Biochemist: A methionine sits in a hydrophobic loop at this site on the target, a permuted papain-like amidase (YaeF/YiiX, C92 family) from Chitinibacteraceae.

The target sequence is: MEGQVKRLSVKAGAAALMACACFLLYSVWTSRDDPSAEGALYQAIQQNSLPNGALIFRRGKGTEAGAVVIAERNGLWSHVGLIASGPHGVTVIHAVPAEEEGKPDVVKEDSLEYFLAKERATNAAVMRVKGVGEKEAETVVKAARRMIGMPFGIHPDAADAKGEIYCTTLVETAWKTAGIALTNQRDIINMPFVGGAYLLPDTLAASELLVPVSSKHTME

The starting 68-residue minibinder is: MKKDDYLVIVYRDPDGDNDYPFYFPIDDDFKRENPNPNAAIQFIIILAEYWAKKSGFKSIKVYFVRKD

Backbone model:
Amino acid sequence: MEGQVKRLSVKAGAAALMACACFLLYSVWTSRDDPSAEGALYQAIQQNSLPNGALIFRRGKGTEAGAVVIAERNGLWSHVGLIASGPHGVTVIHAVPAEEEGKPDVVKEDSLEYFLAKERATNAAVMRVKGVGEKEAETVVKAARRMIGMPFGIHPDAADAKGEIYCTTLVETAWKTAGIALTNQRDIINMPFVGGAYLLPDTLAASELLVPVSSKHTME
Amino acid sequence: MKKDDYLVIVYRDPDGDNDYPFYFPIDDDFKRENPNPNAAIQFIIILAEYWAKKSGFKSIKVYFVRKD
């Protein structure tokens, strides 16, 4: 089996990579060539109430490694951040690998526009935590801001995280400071050396404590 | 019996002389343990890419092969 899998996997991998690369390039090409598509996701999301403490999920474009799975074996969401709304606009606090060359893998605060740029997001959704007031939400944003500068790292629950945090656990940790456990669910990932219980964006998005945000312009 | 896939992740060293493959069966046990199996596959790839960078590998390649 291993010998056949190895030989077959080389040829199958090349064909699969080419098919997914063509699909990804077609998607990027159509988005890049349509002026109305540039900023469209950001503009659509801005039509909603974007309260402090809301969660924003995005589906990324994938990396070179991830391009192969986009076609049929992909989750809805690959990333999540925490909404901070202030007098200077809406930002997103999130734990993320470097999005520009030479930058560190850290917790950072980005403008909503940067977070939703077509290079980083093909889709997005905003969900609020039900049953909470503005004071709890402000506490959560302050907690997330205290984590800015923490190094990004993906660790299972049982491992020593070494002061590192990843996208789902950032928002989960921030909400715990307001006494709210967003979910008790974990995902059991079986990998050599790094297997264990993780929290996936899609699992977090399925929390019963999360509801879609309202439109800003609900007129009735 | 249904055909199973393997998710194959290959770590490539910086000089390109060696490939280090890891095989993850996408079988009934995997699907039972992961009610959203596509989200789990996506995360496994994200996690593998994260650790490749931390470990100094050039890149990873990801593909699926059918068991039979």
């Amino acid at each position: 089996m291993e010998g056949q899998v190895k030989r077959l996997s080389v040829k199958a991998g090349a064909a699969a990579l080419m098919a997914c690369a063509c699909f990804l390039l077609y998607s990027v090409w159509t988005s890049r060539d349509d002026p109305s598509a540039e900023g469209a996701l950001y503009q659509a999301i801005q039509q909603n109430s974007l309260p402090n403490g809301a969660l924003i999920f995005r589906r990324g474009k994938g990396t070179e490694a991830g391009a192969v799975v986009i076609a049929e074996r992909n989750g809805l969401w690959s990333h999540v951040g925490l909404i901070a709304s202030g007098p200077h606009g809406v930002t997103v606090i999130h734990a993320v690998p470097a999005e520009e060359e030479g930058k560190p893998d850290v917790v950072k605060e980005d403008s909503l526009e940067y977070f939703l740029a077509k290079e980083r997001a093909t889709n997005a959704a905003v969900m609020r935590v039900k049953g909470v007031g503005e004071k709890e939400a402000e506490t959560v944003v302050k907690a997330a801001r205290r984590m800015i500068g923490m190094p990004f790292g993906i660790h299972p629950d049982a491992a020593d995280a070494k002061g590192e945090i990843y996208c789902t656990t950032l928002v989960e940790t921030a909400w715990k400071t307001a006494g709210i456990a967003l979910t008790n669910q974990r995902d059991i990932i079986n990998m050599p050396f790094v297997g264990g219980a993780y929290l996936l964006p899609d699992t977090l998005a399925a929390s019963e404590l999360l509801v879609p945000v309202s439109s800003k312009h609900t007129m009735e | 019996m249904k055909k199973d896939d393997y998710l194959v992740i290959v770590y490539r060293d910086p000089d390109g002389d060696n490939d280090y493959p890891f095989y993850f069966p996408i079988d009934d046990d995997f699907k039972r343990e992961n009610p959203n199996p596509n989200a789990a596959i996506q995360f496994i790839i994200i996690l593998a890419e994260y650790w490749a960078k931390k470990s100094g590998f050039k890149s990873i390649k990801v593909y699926f092969v059918r068991k039979d």

Structural biologist: That is the target's Met191, near the binder's second helix and second strand. These structures are all computed, so every effect on binding is a prediction.

Biochemist: What does Ala39→Thr do in the binder's second helix?

Structural biologist: It brings a large predicted loss. Alanine rests against the target's Asp202, whereas the threonine mutant has no reliable docked position. A branched side chain probably lacks room here.

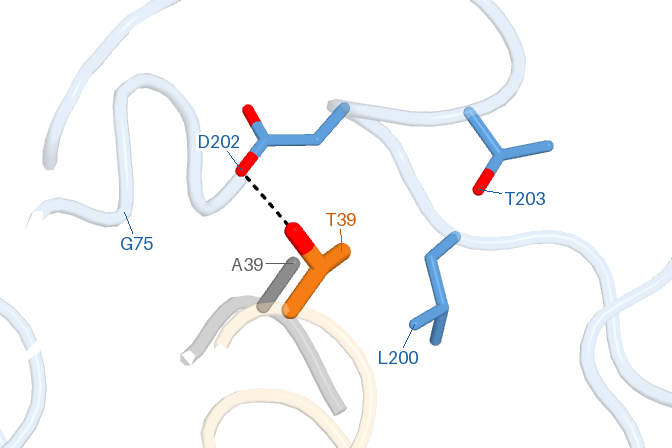
Ala39→Thr near the target's Leu200 and Asp202, with the old side chain gray, the new one orange and target residues blue. In every panel, a dashed line is a polar contact in that particular model; the discussion ignores those that don't recur across predictions.

Biochemist: And Glu33→Asn, in the first helix?

Structural biologist: Predicted affinity holds steady. Glutamate grazes the target's Asn190 and asparagine grazes its Ile188, so neither seems to contribute much.

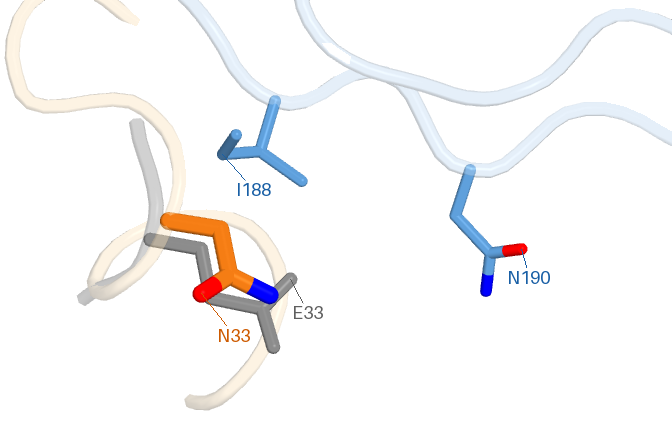
Glu33→Asn beside the target's Ile188 and Asn190.

Biochemist: What about Tyr23→Val with Leu47→Arg?

Structural biologist: The pair underperforms in silico. Strand position 23 has no lasting target contact either way. Leu47 nestles among the target's Ile154, Met191, Val194 and Tyr198, but arginine only brushes that patch and the binder shifts. A charge on this greasy surface is the likelier culprit.

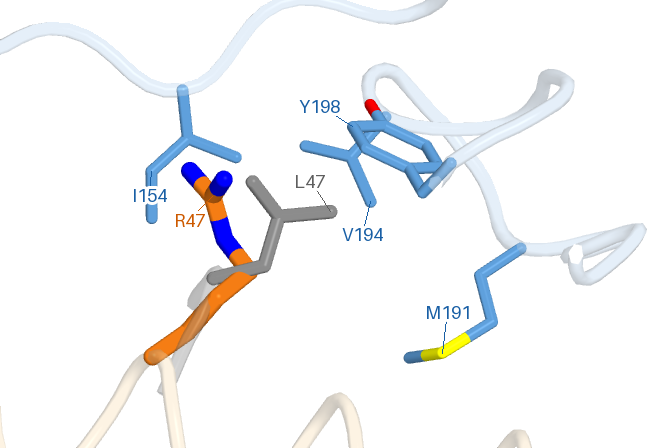
Leu47→Arg among the target's Ile154, Met191, Val194 and Tyr198.

Biochemist: Does Glu33→Lys matter?

Structural biologist: Predicted binding is essentially unchanged. Lysine skims the target's Ile188 instead of Asn190, suggesting that charge matters little here.

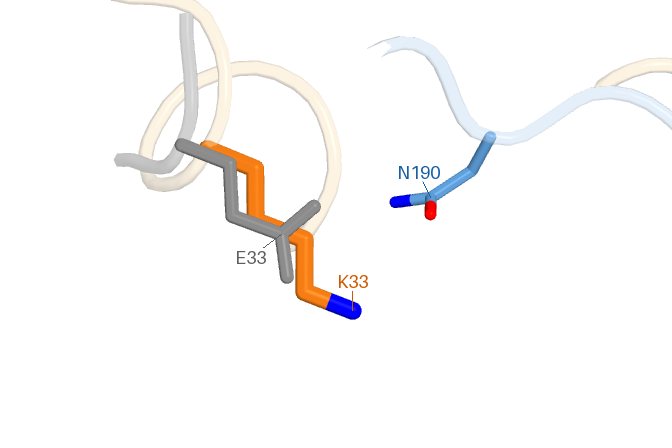
Glu33→Lys near the target's Asn190.

Biochemist: How about Ala40→Lys and Ile45→Val, both in the second helix?

Structural biologist: They come out level in silico. Lysine hydrogen-bonds to the target's Ile188 backbone and meets Ile189, which alanine hardly reaches. Position 45 trades the target's Val69 for Ala65. The binder shifts and loses its Asp5 salt bridge to the target's Arg73, so gains and losses may cancel.

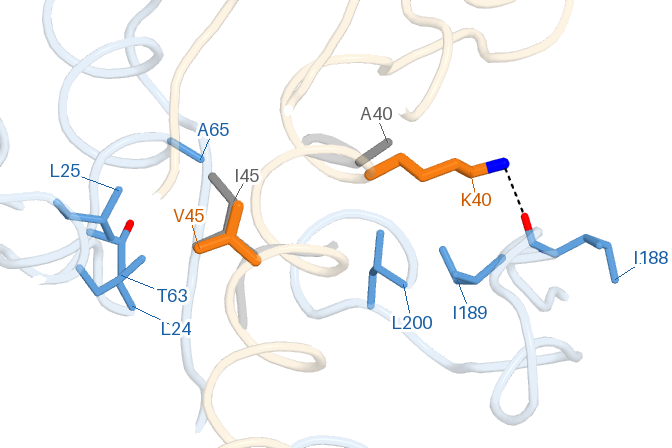
Ala40→Lys and Ile45→Val near the target's Ala65, Ile188 and Ile189, with the old binder overlaid on the new pose.

Biochemist: And Asn38→His, early in that helix?

Structural biologist: The modelled interface deteriorates. Asparagine hydrogen-bonds to the target's Glu72 backbone and lies against Arg73 and Asn74, while histidine reaches only Ala71. The ring may fit this polar rim poorly. The starting sequence remains the working design.

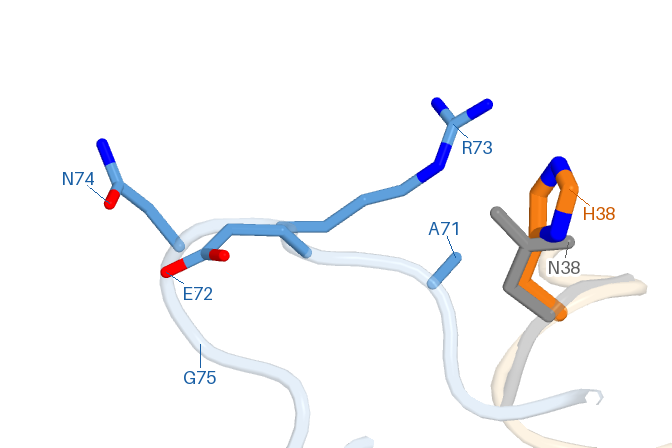
Asn38→His beside the target's Ala71, Glu72, Arg73 and Asn74.

Biochemist: Suppose Glu33→Asn comes with Pro35→His.

Structural biologist: That gives a predicted gain, and both enter the working design. Asn33 now pairs backbones with the target's Ile188. Loop residue Pro35 has no steady partner, but histidine meets the target's Thr203 and Ala206 and makes a backbone hydrogen bond to Asp187. Since Asn33 alone is neutral, replacing proline probably matters, perhaps by freeing the backbone to donate a hydrogen bond.

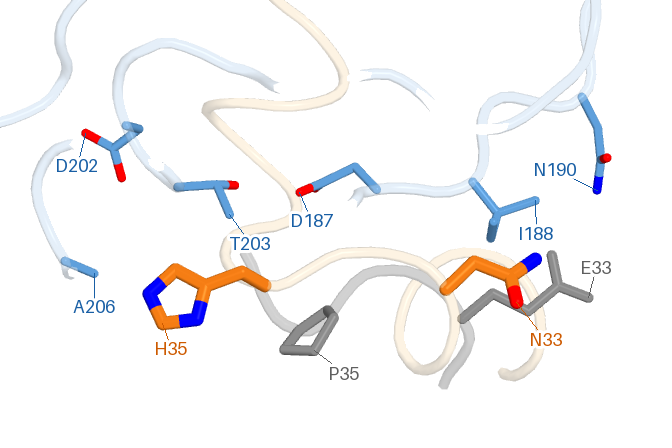
Glu33→Asn and Pro35→His near the target's Asp187, Ile188, Thr203 and Ala206.

Biochemist: What follows from Val62→Met, in the third strand?

Structural biologist: Predicted affinity falls. Contact moves from the target's Ala65 to Gly66, and the binder's Asn33 loses its hold on the target's Ile188. The longer side chain may unsettle the fit.

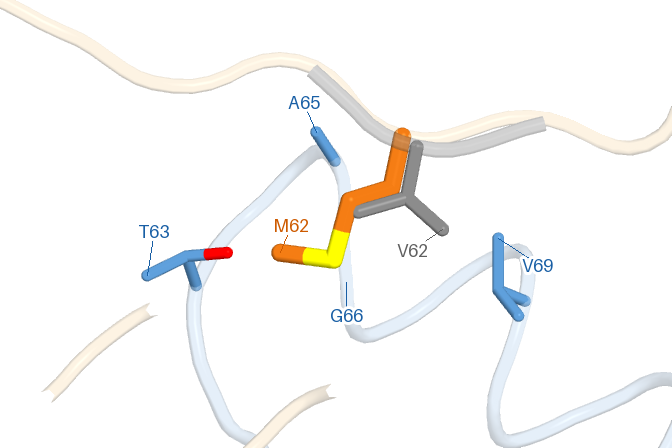
Val62→Met near the target's Ala65 and Gly66.

Biochemist: And Asn38→Asp with Ile60→Val?

Structural biologist: This mutant outperforms the working design in silico and replaces it. Position 38, lately against the target's Leu76, now forms a salt bridge with its Arg73. In the third strand, Val60 grazes the target's Ala65, which Ile60 misses, and the binder's Val62 pairs backbones with that alanine. Either substitution could be responsible.

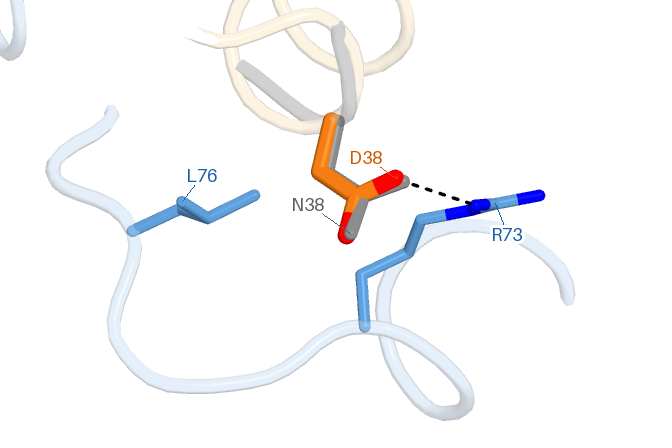
Asn38→Asp beside the target's Arg73 and Leu76.

Biochemist: What does Phe24→Ile do in the second strand?

Structural biologist: It is predicted to boost binding and is carried forward. Phenylalanine touches the target's Asn190 and Met191, isoleucine only Met191. The smaller side chain may let the second helix settle, since the binder's Phe43 gains the target's Ile189, and its Tyr50 hydrogen-bonds to the target's Ile154 backbone.

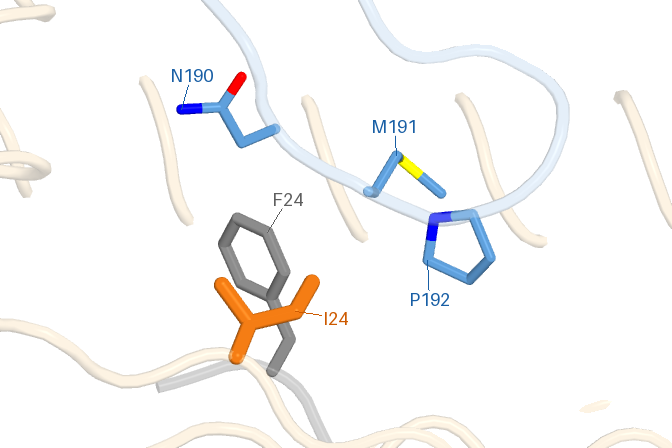
Phe24→Ile near the target's Asn190, Met191 and Pro192.

Biochemist: How do His35→Leu and Asp38→Asn fare?

Structural biologist: There is no clear predicted change, so the working design stays. Leucine keeps the backbone bond to the target's Asp187 and the Thr203 contact, losing Ala206. Asparagine still touches the target's Arg73, without the salt bridge. Apparently neither the histidine ring nor that charge is essential.

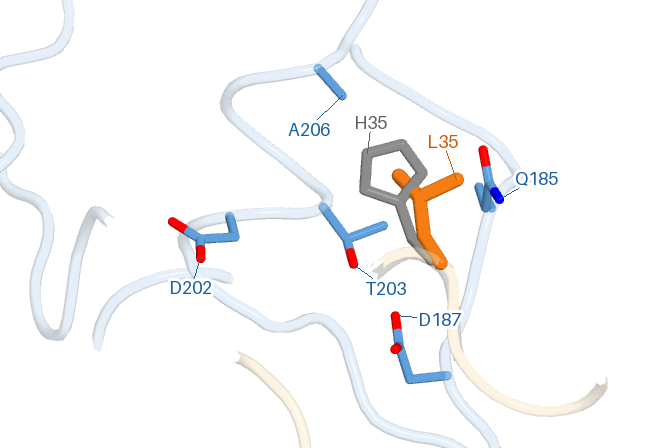
His35→Leu near the target's Asp187, Thr203 and Ala206.

Biochemist: What about Ile46→Tyr with Glu49→Trp, in the second helix?

Structural biologist: Together they are predicted to diminish binding. Tyrosine leans on the target's Ile154, which isoleucine merely skims. Tryptophan, though, gives up glutamate's hydrogen bond to the target's Thr63 and finds no steady partner. The binder shifts, perhaps because of the added bulk.

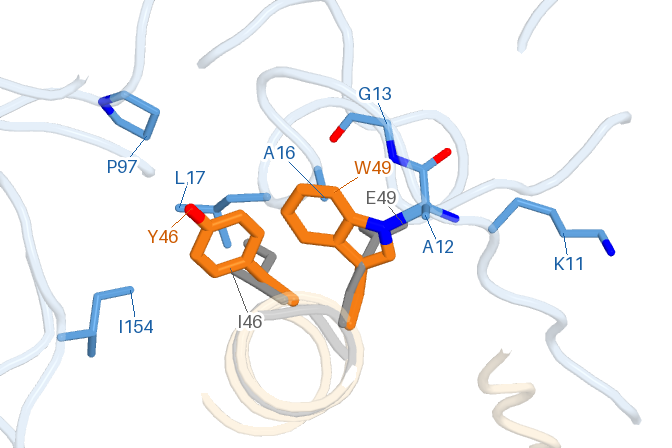
Ile46→Tyr and Glu49→Trp with the target's Ala12, Pro97 and Ile154, the old binder overlaid on the new pose.

Biochemist: And Gln42→Tyr with Phe43→Gly?

Structural biologist: Predicted affinity falls sharply. Tyrosine stays near the target's Ile70 and Ser78 but lacks glutamine's hydrogen bond to the Trp77 backbone. Glycine all but vacates phenylalanine's place among the target's Ile154, Ile189, Tyr198 and Leu200. The lost hydrophobic burial probably hurts, though both substitutions may contribute.

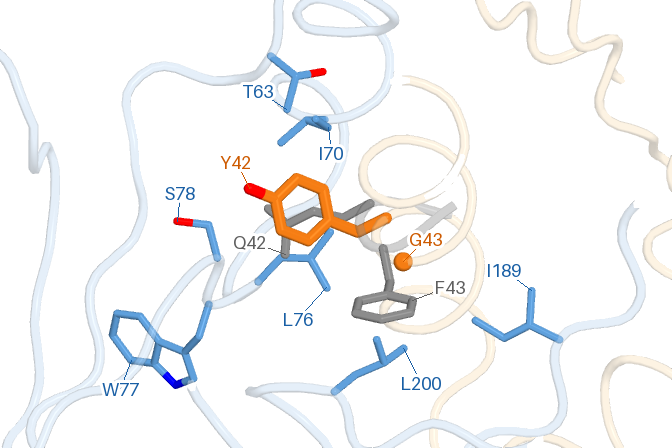
Gln42→Tyr and Phe43→Gly near the target's Ile70, Trp77, Ile189 and Leu200.

Biochemist: What happens with Asn33→Lys and Val60→Tyr?

Structural biologist: The result is a predicted loss. Lysine preserves the backbone pairing with the target's Ile188. Tyrosine presses closer to the target's Ala65 and hydrogen-bonds to Thr63, but the binder's Ile44 leaves the target's Met191. Lysine's earlier neutrality points tentatively to the tyrosine.

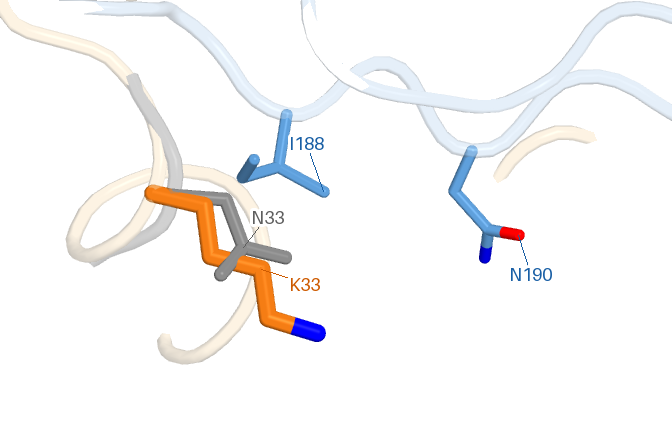
Asn33→Lys beside the target's Ile188 and Asn190.

Biochemist: And Ala39→Leu?

Structural biologist: The modelled interface deteriorates badly. Leucine adds the target's Trp77 and Leu200 to alanine's Asp202 contact, yet the binder's Asp38 loses its salt bridge and its Asn34 leaves the target's Asp187. As with threonine, I infer crowding.

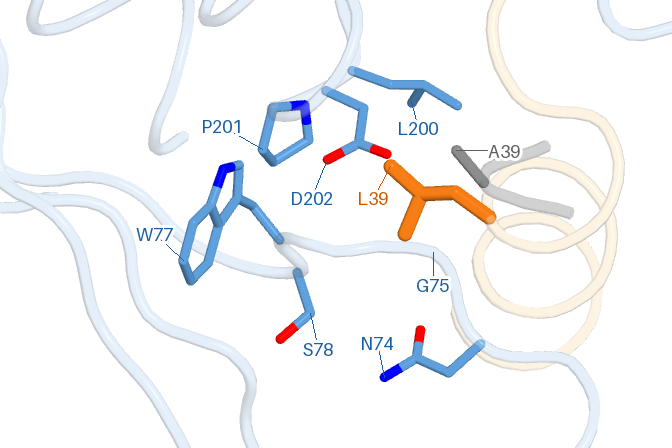
Ala39→Leu among the target's Trp77, Leu200 and Asp202.

Biochemist: How does Ile41→Phe with Glu49→Ile compare?

Structural biologist: It underperforms by a wide margin in silico. In the second helix, Ile41 skims the target's Val69 and Arg73, whereas phenylalanine meets Ile70. Ile49 touches the target's Glu64 but cannot make glutamate's bond to Thr63, and the binder shifts. Both mutants replacing Glu49 lose that bond, though neither isolates its value.

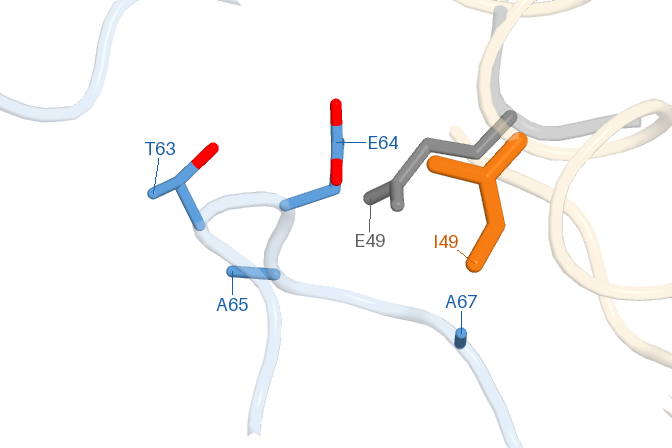
Glu49→Ile near the target's Thr63, Glu64 and Ala65.

Biochemist: What about Ile41→Asp with Phe64→Asp?

Structural biologist: That is a large predicted loss. Both aspartates form salt bridges with the target's Arg73, but the third strand loses Phe64's contact with the target's Val69. Charge pairing probably cannot repay the lost hydrophobic packing, and the binder's Glu49 and Tyr50 also lose hydrogen bonds.

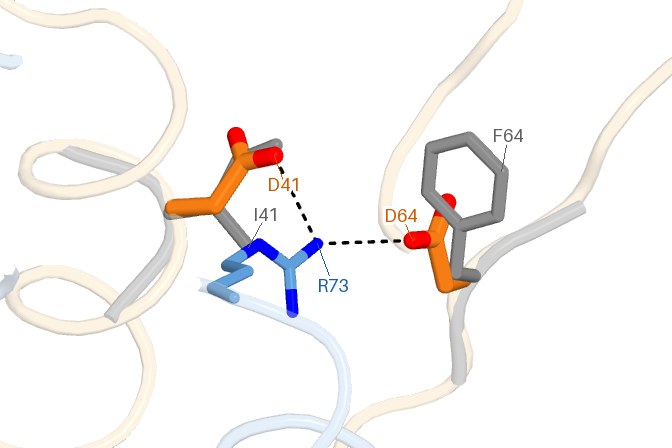
Ile41→Asp and Phe64→Asp around the target's Arg73, with the old binder overlaid on the new pose.

Biochemist: And Asn34→Tyr with His35→Asn, in the loop?

Structural biologist: Predicted affinity drops. Position 34 moves from the target's Asp187 to Ile188 and Ile189, while Asn35 retains none of histidine's contacts. The binder's Asn33 also loses its backbone pairing, suggesting that the loop is displaced.

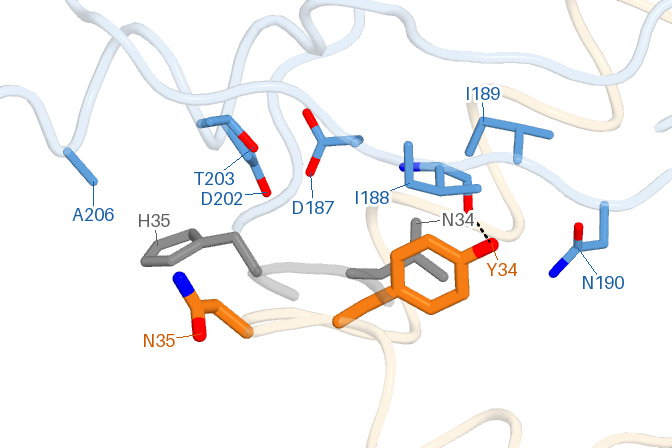
Asn34→Tyr and His35→Asn near the target's Asp187, Ile188, Ile189 and Thr203.

Biochemist: Which design is best overall?

Structural biologist: The one carrying Phe24→Ile, Glu33→Asn, Pro35→His, Asn38→Asp and Ile60→Val. It far outperforms the start in silico, with a confidently modelled interface.

Its sequence is: MKKDDYLVIVYRDPDGDNDYPFYIPIDDDFKRNNHNPDAAIQFIIILAEYWAKKSGFKSVKVYFVRKD

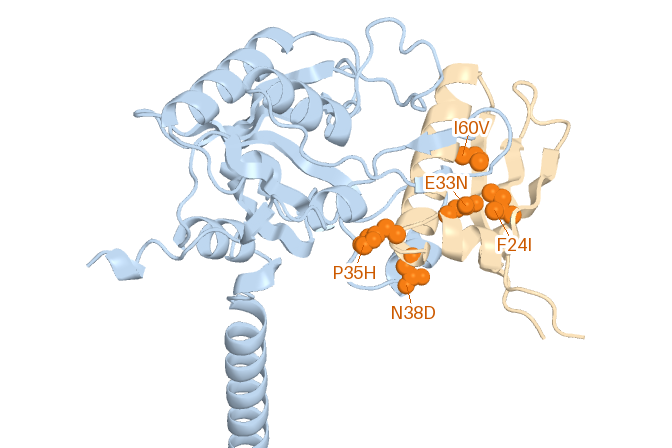
The final complex, with the target pale blue, the binder pale orange and side chains that differ from the start as orange spheres.

Biochemist: So what does this target want from a binder?

Structural biologist: The predictions favor a helix laying hydrophobic Phe43 and Leu47 on the patch around the target's Ile154, Met191 and Tyr198, with isoleucine rather than phenylalanine at binder position 24. They favor tiny Ala39, compact Val60 and Val62, and Phe64 against the target's Val69. On the polar side, the binder's Gln42 and Glu49 supply hydrogen bonds, aspartate or asparagine suits 38, and histidine or leucine at 35 accompanies backbone bonding to the target's Asp187 and Ile188. Some of these preferences rest only on paired substitutions. The models argue against enlarging position 39, hollowing out or charging the hydrophobic contacts, and trading packing for extra salt bridges.